Nanobody edits against a VapC toxin

The surface this nanobody covers is mostly helical, with adjoining loops and a little strand, and it mixes exposed hydrophobic side chains with polar ones. It belongs to a VapC family toxin from a type II toxin-antitoxin system of Hymenobacter. All structures and outcomes here are model predictions, untested by experiment.

Target sequence: MSPTLLDTDTLSLLLRQQPTVDSRAYEYMQVQGVLQFSIITYYESLSGLLYRDARQQLRQFQQLVALHEIVPLTTESVAISARIEADLRSRGQSIGPTDTLIAGIALANNLQLATNNTRHFSRIEGLQLVNWTQ

Starting nanobody: QVQLVESGGGLVQAGGSLRLSCAASGYTEDIAIMGWFRQAPGKEREGVAAMYVIIDWRLYADSVKGRFTISRDKGKNTVYLQMDSLKPEDTATYYCAARDEGKDARRYSHWGQGTQVTVSS

Co-folded model of the target and the binder:
Amino acid sequence: MSPTLLDTDTLSLLLRQQPTVDSRAYEYMQVQGVLQFSIITYYESLSGLLYRDARQQLRQFQQLVALHEIVPLTTESVAISARIEADLRSRGQSIGPTDTLIAGIALANNLQLATNNTRHFSRIEGLQLVNWTQ
Amino acid sequence: QVQLVESGGGLVQAGGSLRLSCAASGYTEDIAIMGWFRQAPGKEREGVAAMYVIIDWRLYADSVKGRFTISRDKGKNTVYLQMDSLKPEDTATYYCAARDEGKDARRYSHWGQGTQVTVSS
Repeated sequence: MSPTLLDTDTLSLLLRQQPTVDSRAYEYMQVQGVLQFSIITYYESLSGLLYRDARQQLRQFQQLVALHEIVPLTTESVAISARIEADLRSRGQSIGPTDTLIAGIALANNLQLATNNTRHFSRIEGLQLVNWTQ
Repeated sequence: QVQLVESGGGLVQAGGSLRLSCAASGYTEDIAIMGWFRQAPGKEREGVAAMYVIIDWRLYADSVKGRFTISRDKGKNTVYLQMDSLKPEDTATYYCAARDEGKDARRYSHWGQGTQVTVSS
């Protein structure tokens, strides 16, 4: 399996132990060693878990943070995100700012993106998508 | 510093069940994931099941999902693999393995000697 960045929804399904996503994650880890998710996904996941006071899922999330990789924002990834946003905006097809930041991180690090929300991310040329729900 | 000892292997007829045990001893406080691997003759070693030891998160290979169950007895430092509805293709040497927590622990670093499982038709 190619190096892959997990989006926030895919990580959420993993934390809820969705069987297909769990199986893909296990297969991925046997090849790549660790899961990868962006600093943006870390923020979105943590804020959602704290808001809901979801203590069991928060413990699972904290274990994932300790054992897996968070891919940071960089000047390079943000520059890519800015070019994506400018292009999409010029076509009236803007996606949310967190989605463009996640896409920039994936592209800067030569990662494909695991997402089941292909409507937004398919607008981004050069971004390879996989869907771990299937 | 960590020793893993598998037991419970043997010969069983297809459709039968076995329960493998893995006793961990030594300095086990840093173990984050316990897993089971198997290797059939002429094949590469493959992951079968794993669980995170701090939380109840269990993962399975597609080939064993619904038939195998990983579990743990924290009081005895023992991890189990319950194998039901066994098939001849489950015949392999089964290995217990452990991964440490921490930023540099990306691989299973502790391995048992293996226990043989043979499933006859």

Numbering runs sequentially along each chain and follows no antibody scheme. Initially, the binder's CDR2 lies across target Leu14, Tyr26 and the helical stretch from Arg59 to Leu67. CDR1 also meets target Leu67, CDR3 reaches Val34 and Glu69, and the framework forms hydrogen bonds around Ser23, Tyr26 and Gln30. Each candidate is made from the incumbent, the best design so far, and compared with it.

1. What does Trp57Phe/Glu101Ser do? Result: The candidate is predicted to bind more tightly and becomes the incumbent. In CDR2, the smaller ring keeps target Leu14 and Leu64 and trades Gln60 for Leu15 and Gln17, while binder Arg58 gains a backbone hydrogen bond to Gln17. Phenylalanine may fit this leucine-rich patch better, though the edits are not tested separately. CDR3 position 101 only grazes target Leu67 either way.

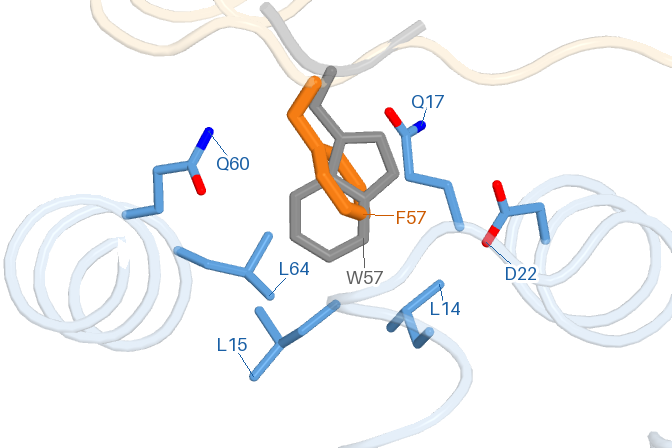
Trp57Phe near target Leu14, Leu15, Gln17 and Leu64, with the old side chain gray, the new one orange and target residues blue. Dashes in these pictures mark polar contacts in a single prediction; the text follows the consensus of the predictions, so the two can differ.

2. How does Ile55Val/Leu59Ile/Ser101His fare? Result: Predicted affinity decreases sharply, and no reliable complex emerges. In the incumbent's CDR2, Ile55 rests on target Gln60 and Gln63, and Leu59 on Asp22 and Tyr26. Shortening one and moving the other's branch point might spoil that fit, but the histidine in CDR3 could also be responsible.

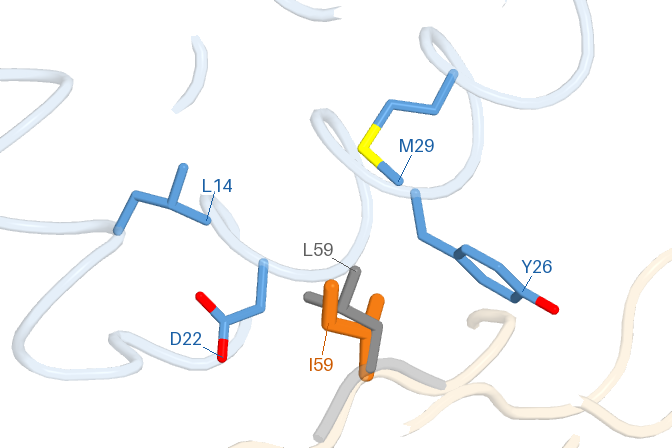
Leu59Ile overlaid on the incumbent's pose, near target Asp22, Tyr26 and Met29.

3. What follows from Ile54Val/Arg107Phe? Result: Predicted affinity increases, and both edits carry forward. In CDR3, Arg107 had no lasting contact, whereas phenylalanine lies against target Val31, Gln32 and Gly33. A flat ring covering this helix end probably explains the gain, even as binder Arg99 loses its hydrogen bond to Gly33. CDR2 position 54 remains marginal, near target Gln63.

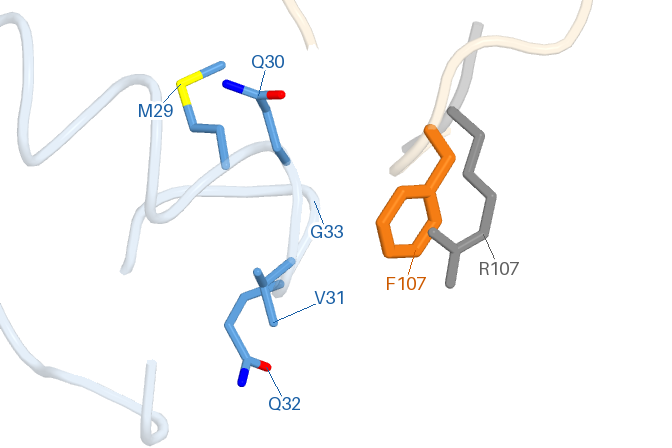
Arg107Phe beside target Val31, Gln32 and Gly33.

4. What happens with Leu59Phe/Arg99Val? Result: It comes out far behind in the prediction. Phe59 in CDR2 adds target Leu14 and Met29 to the leucine's contacts. In CDR3, however, valine cannot replace Arg99's hydrogen bond to the target Leu67 backbone and makes no stable contact. That loss may be the cause, or the larger ring may displace neighbors, since binder Ala32, Tyr52 and Phe57 also lose contacts.

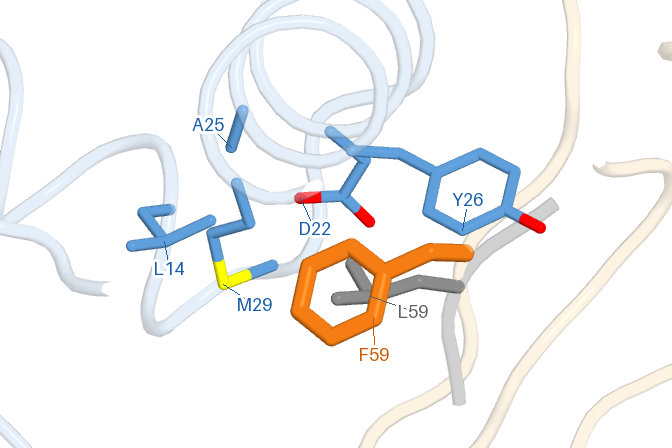
Leu59Phe among target Leu14, Asp22, Tyr26 and Met29.

5. Where does Ser101Leu/Phe107Lys lead? Result: This CDR3 pair is predicted to bind much more weakly. Leu101 sits more firmly on target Leu67 than serine did, but Lys107 abandons the Val31 to Gly33 patch. Binder Arg106 also loses a hydrogen bond to the target Gln32 backbone, while Arg99 regains its bond to Gly33. Losing the ring is the likelier cost.

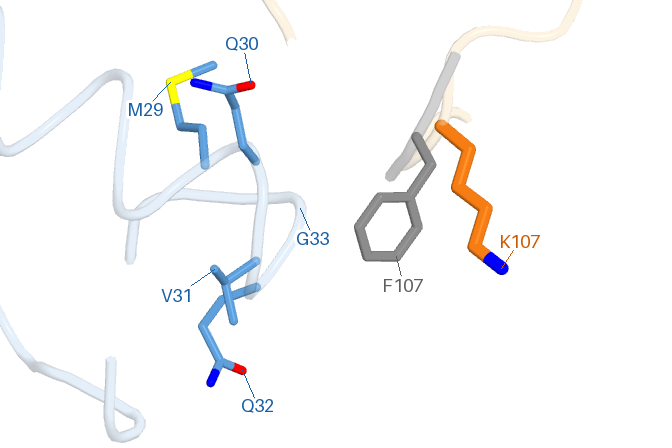
Phe107Lys next to target Val31, Gln32 and Gly33.

6. What is the effect of Ile33Arg/Ser101Leu? Result: Predicted affinity falls steeply, with no trustworthy binding pose. Ile33 in CDR1 brushed target Met29 and Leu67, hydrophobic neighbors that may suit a charge poorly. Leu101 still allowed a pose in candidate 5, which casts suspicion on the arginine without isolating it.

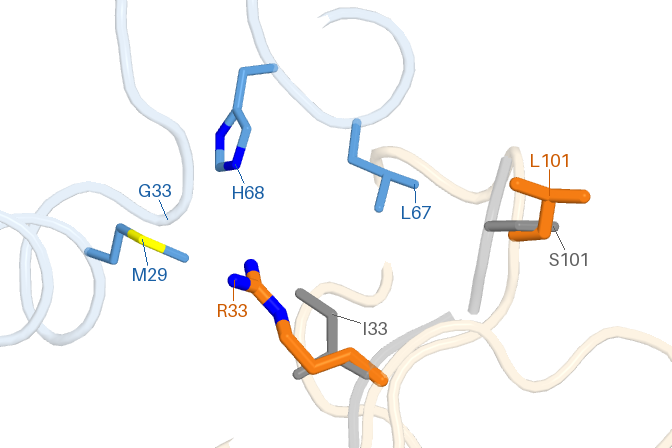
Ser101Leu/Ile33Arg superimposed on the incumbent's pose, near target Met29 and Leu67.

7. How does Val54Ile/Arg58Thr/Asp100Leu compare? Result: Predicted affinity is essentially unchanged, so the incumbent stays. In CDR2, Ile54 meets target Gln63 more fully, and Thr58 keeps the hydrogen bond to Gln17, which uses the binder's backbone and so needs no arginine. CDR3 position 100 makes no lasting contact with either side chain.

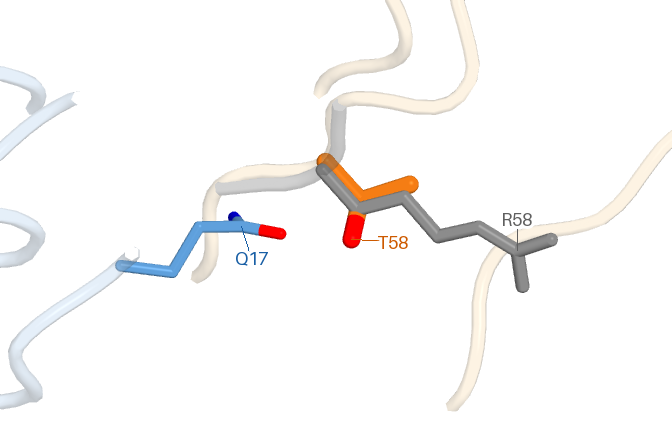
Arg58Thr beside target Gln17.

8. What comes of Tyr52Arg/Arg58Lys/Arg106Lys? Result: The candidate falls far behind in the prediction and cannot be placed reliably. Tyr52 in CDR2 lay against target Leu64 and Leu67 and hydrogen-bonded to His68, a setting that seems ill suited to arginine. Lysine keeps the charge at CDR3 position 106 but may not reproduce arginine's bonds to target Gln32 and Glu69. The Arg58 edit looks milder, given candidate 7.

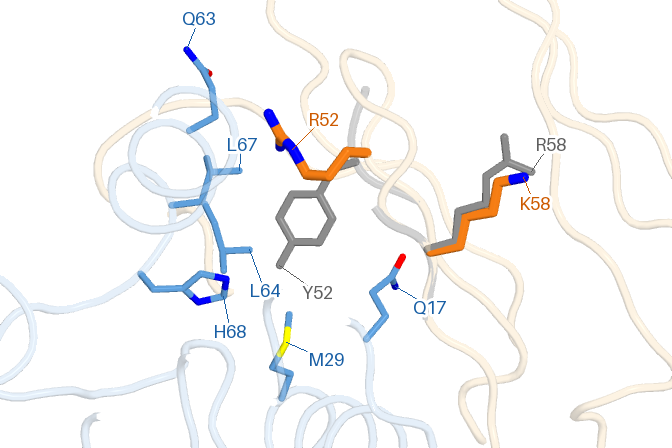
Tyr52Arg/Arg58Lys overlaid on the incumbent's pose, with target Gln17, Leu64, Leu67 and His68.

9. What does Tyr52Trp/Ser101Arg/Phe107Ser bring? Result: It is predicted to bind far more weakly, and its placement is uncertain. Tryptophan is bulkier than Tyr52 and lacks its hydroxyl. In CDR3, serine removes the ring covering target Val31 to Gly33, and Arg101 puts a charge near Leu67. Any of these could contribute.

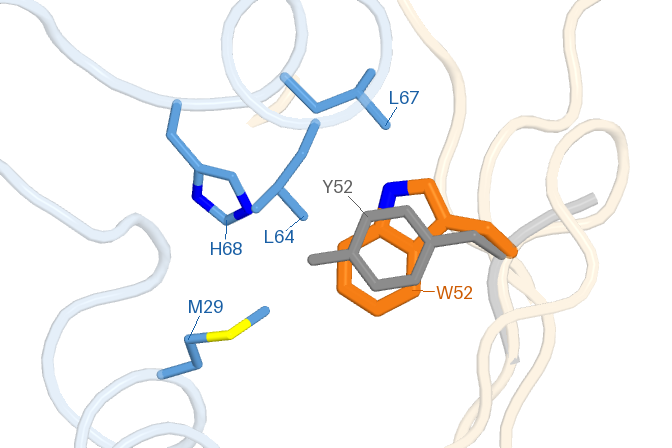
Tyr52Trp set on the incumbent's pose, near target Leu64, Leu67 and His68.

10. How does Tyr52His/Ala105Thr/Arg106Pro perform? Result: Predicted affinity drops greatly, with no dependable pose. Histidine is shorter and more polar than the tyrosine it replaces beside the target leucines. Pro106 cannot form the salt bridge to target Glu69 and may reshape CDR3, where Ala105 only skimmed target Val34.

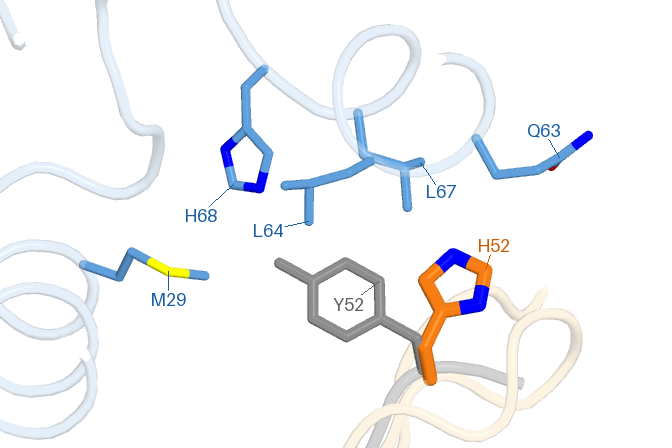
Tyr52His superimposed on the incumbent's pose, near target Leu64, Leu67 and His68.

11. What happens with Tyr52Arg/Phe57Gln/Arg99Tyr? Result: Much weaker binding is predicted, and the model settles on no clear arrangement. Both CDR2 rings facing the target's leucines give way to polar chains, and CDR3 loses the arginine that bonded to the target Leu67 backbone. Their separate costs are unknown.

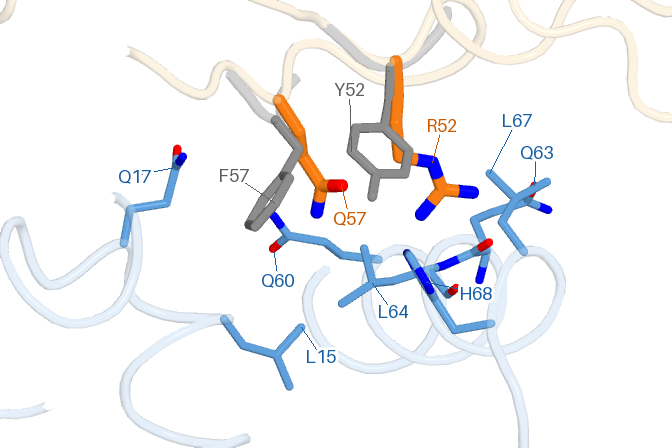
Tyr52Arg/Phe57Gln overlaid on the incumbent's pose, with target Leu15, Gln17, Leu64, Leu67 and His68.

12. What does Tyr52His/Val54Ile do? Result: This CDR2 pair comes out far behind in the prediction, without a credible pose. Ile54 was tolerated in candidate 7 and in earlier incumbents, so histidine is the probable cause. It may be too short to both cover target Leu64 and Leu67 and bond to His68.

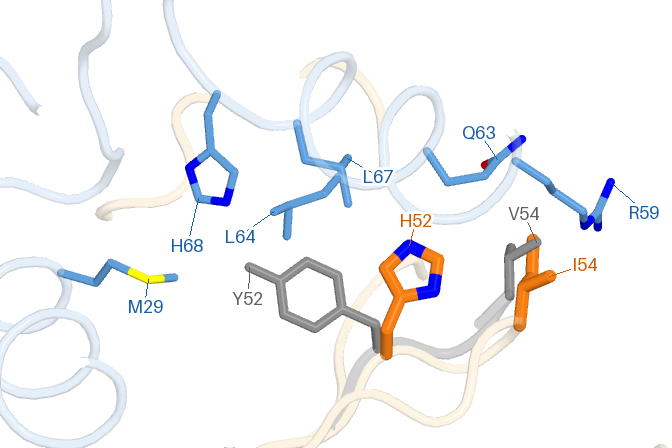
Tyr52His/Val54Ile set on the incumbent's pose, near target Gln63, Leu64, Leu67 and His68.

13. Where does Asp56Tyr/Phe57Ala/Ser101Pro lead? Result: Predicted affinity decreases heavily, and the complex is poorly defined. Alanine removes the CDR2 ring that met target Leu14, Gln17 and Leu64. Tyr56 adds bulk where aspartate just skirted target Gln17 and Gln60, and proline constrains CDR3, so the cause is unresolved.

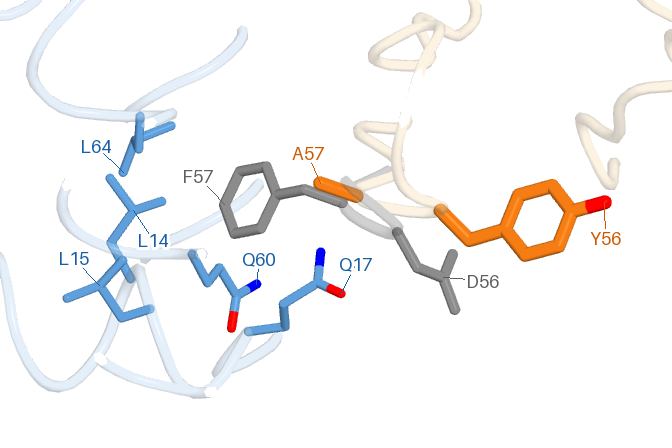
Phe57Ala/Asp56Tyr overlaid on the incumbent's pose, near target Leu14, Gln17, Gln60 and Leu64.

14. How does Ala50Ser/Phe107Leu fare? Result: The candidate is predicted to bind much more weakly. In CDR2, the more polar Ser50 loosens alanine's contact with target Tyr26, and framework Gly47 loses its hydrogen bond to target Gln30. Leu107 fails to hold the target's Val31 to Gly33 patch, suggesting that hydrophobicity alone is insufficient there. Both edits may matter.

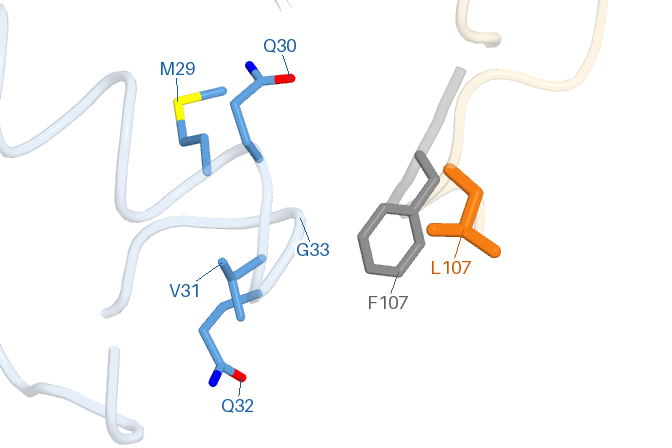
Phe107Leu beside target Val31, Gln32 and Gly33.

15. What follows from Ala32Gly/Asp56Gly/Arg58Thr? Result: It comes out ahead in the prediction and becomes the incumbent. The edited positions all loosen: Gly32 in CDR1 only grazes target Leu67, Gly56 makes no lasting contact, and Thr58 loses the hydrogen bond to Gln17. Binder Tyr52 and Arg99 gain packing against target His68 and Leu67 respectively, while Phe57 leaves target Leu14 and Leu64 for Gln60. Glycine may let the loops resettle, but the contacts do not clearly explain the gain.

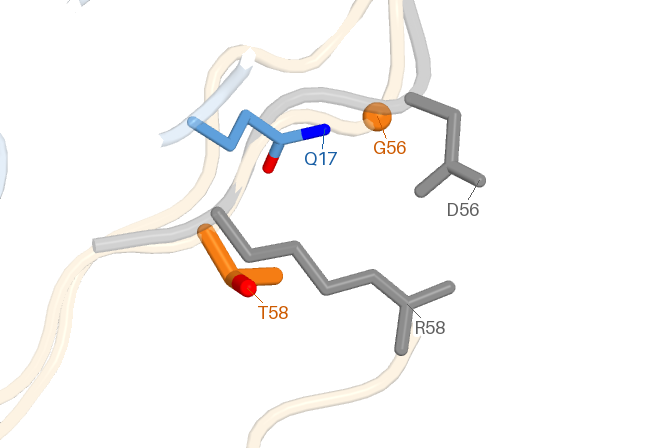
Arg58Thr/Asp56Gly near target Gln17.

16. What is the effect of Tyr52Arg/Arg106Leu? Result: Predicted affinity decreases sharply, leaving no convincing pose. CDR2 loses the ring that met target Leu64, Leu67 and His68. In CDR3, leucine can supply neither the hydrogen bond to target Gln32 nor the salt bridge to Glu69. Either loss could be decisive.

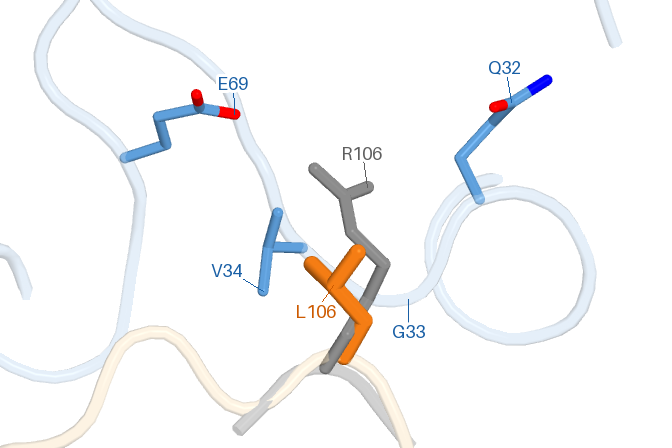
Arg106Leu superimposed on the incumbent's pose, with target Gln32, Gly33, Val34 and Glu69.

Candidate 15 is the best design overall. It carries Ala32Gly/Ile54Val/Asp56Gly/Trp57Phe/Arg58Thr/Glu101Ser/Arg107Phe, has a confidently modelled interface, and is predicted to bind far more tightly than the start.

Final nanobody: QVQLVESGGGLVQAGGSLRLSCAASGYTEDIGIMGWFRQAPGKEREGVAAMYVVIGFTLYADSVKGRFTISRDKGKNTVYLQMDSLKPEDTATYYCAARDSGKDARFYSHWGQGTQVTVSS

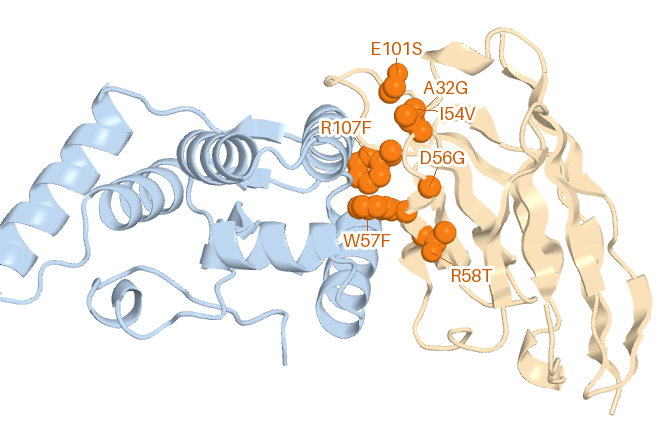
The final complex, with the target pale blue, the binder pale orange and side chains that differ from the start as orange spheres.

What does this target want from a binder? The predictions favor aromatic rings: Tyr52 against target Leu64, Leu67 and His68, Phe57 near Leu15 and Gln17, and Phe107 over Val31 to Gly33. They also favor keeping binder Arg99 for the target Leu67 backbone and Arg106 for Gln32 and Glu69. Binder Ala50, Ile55 and Leu59 supply aliphatic packing, supported by framework hydrogen bonds to target Pro19, Ser23, Tyr26 and Gln30.

Binder positions 54 and 58 look tolerant, and small residues are compatible with 32, 56 and 101. The predictions argue against replacing Tyr52, even with another ring, giving up the rings at 57 or 107, removing Arg99 or Arg106, or placing a charge at 33. Because every candidate combines edits, these preferences remain inferences, with the clearest support for Tyr52 and Phe107.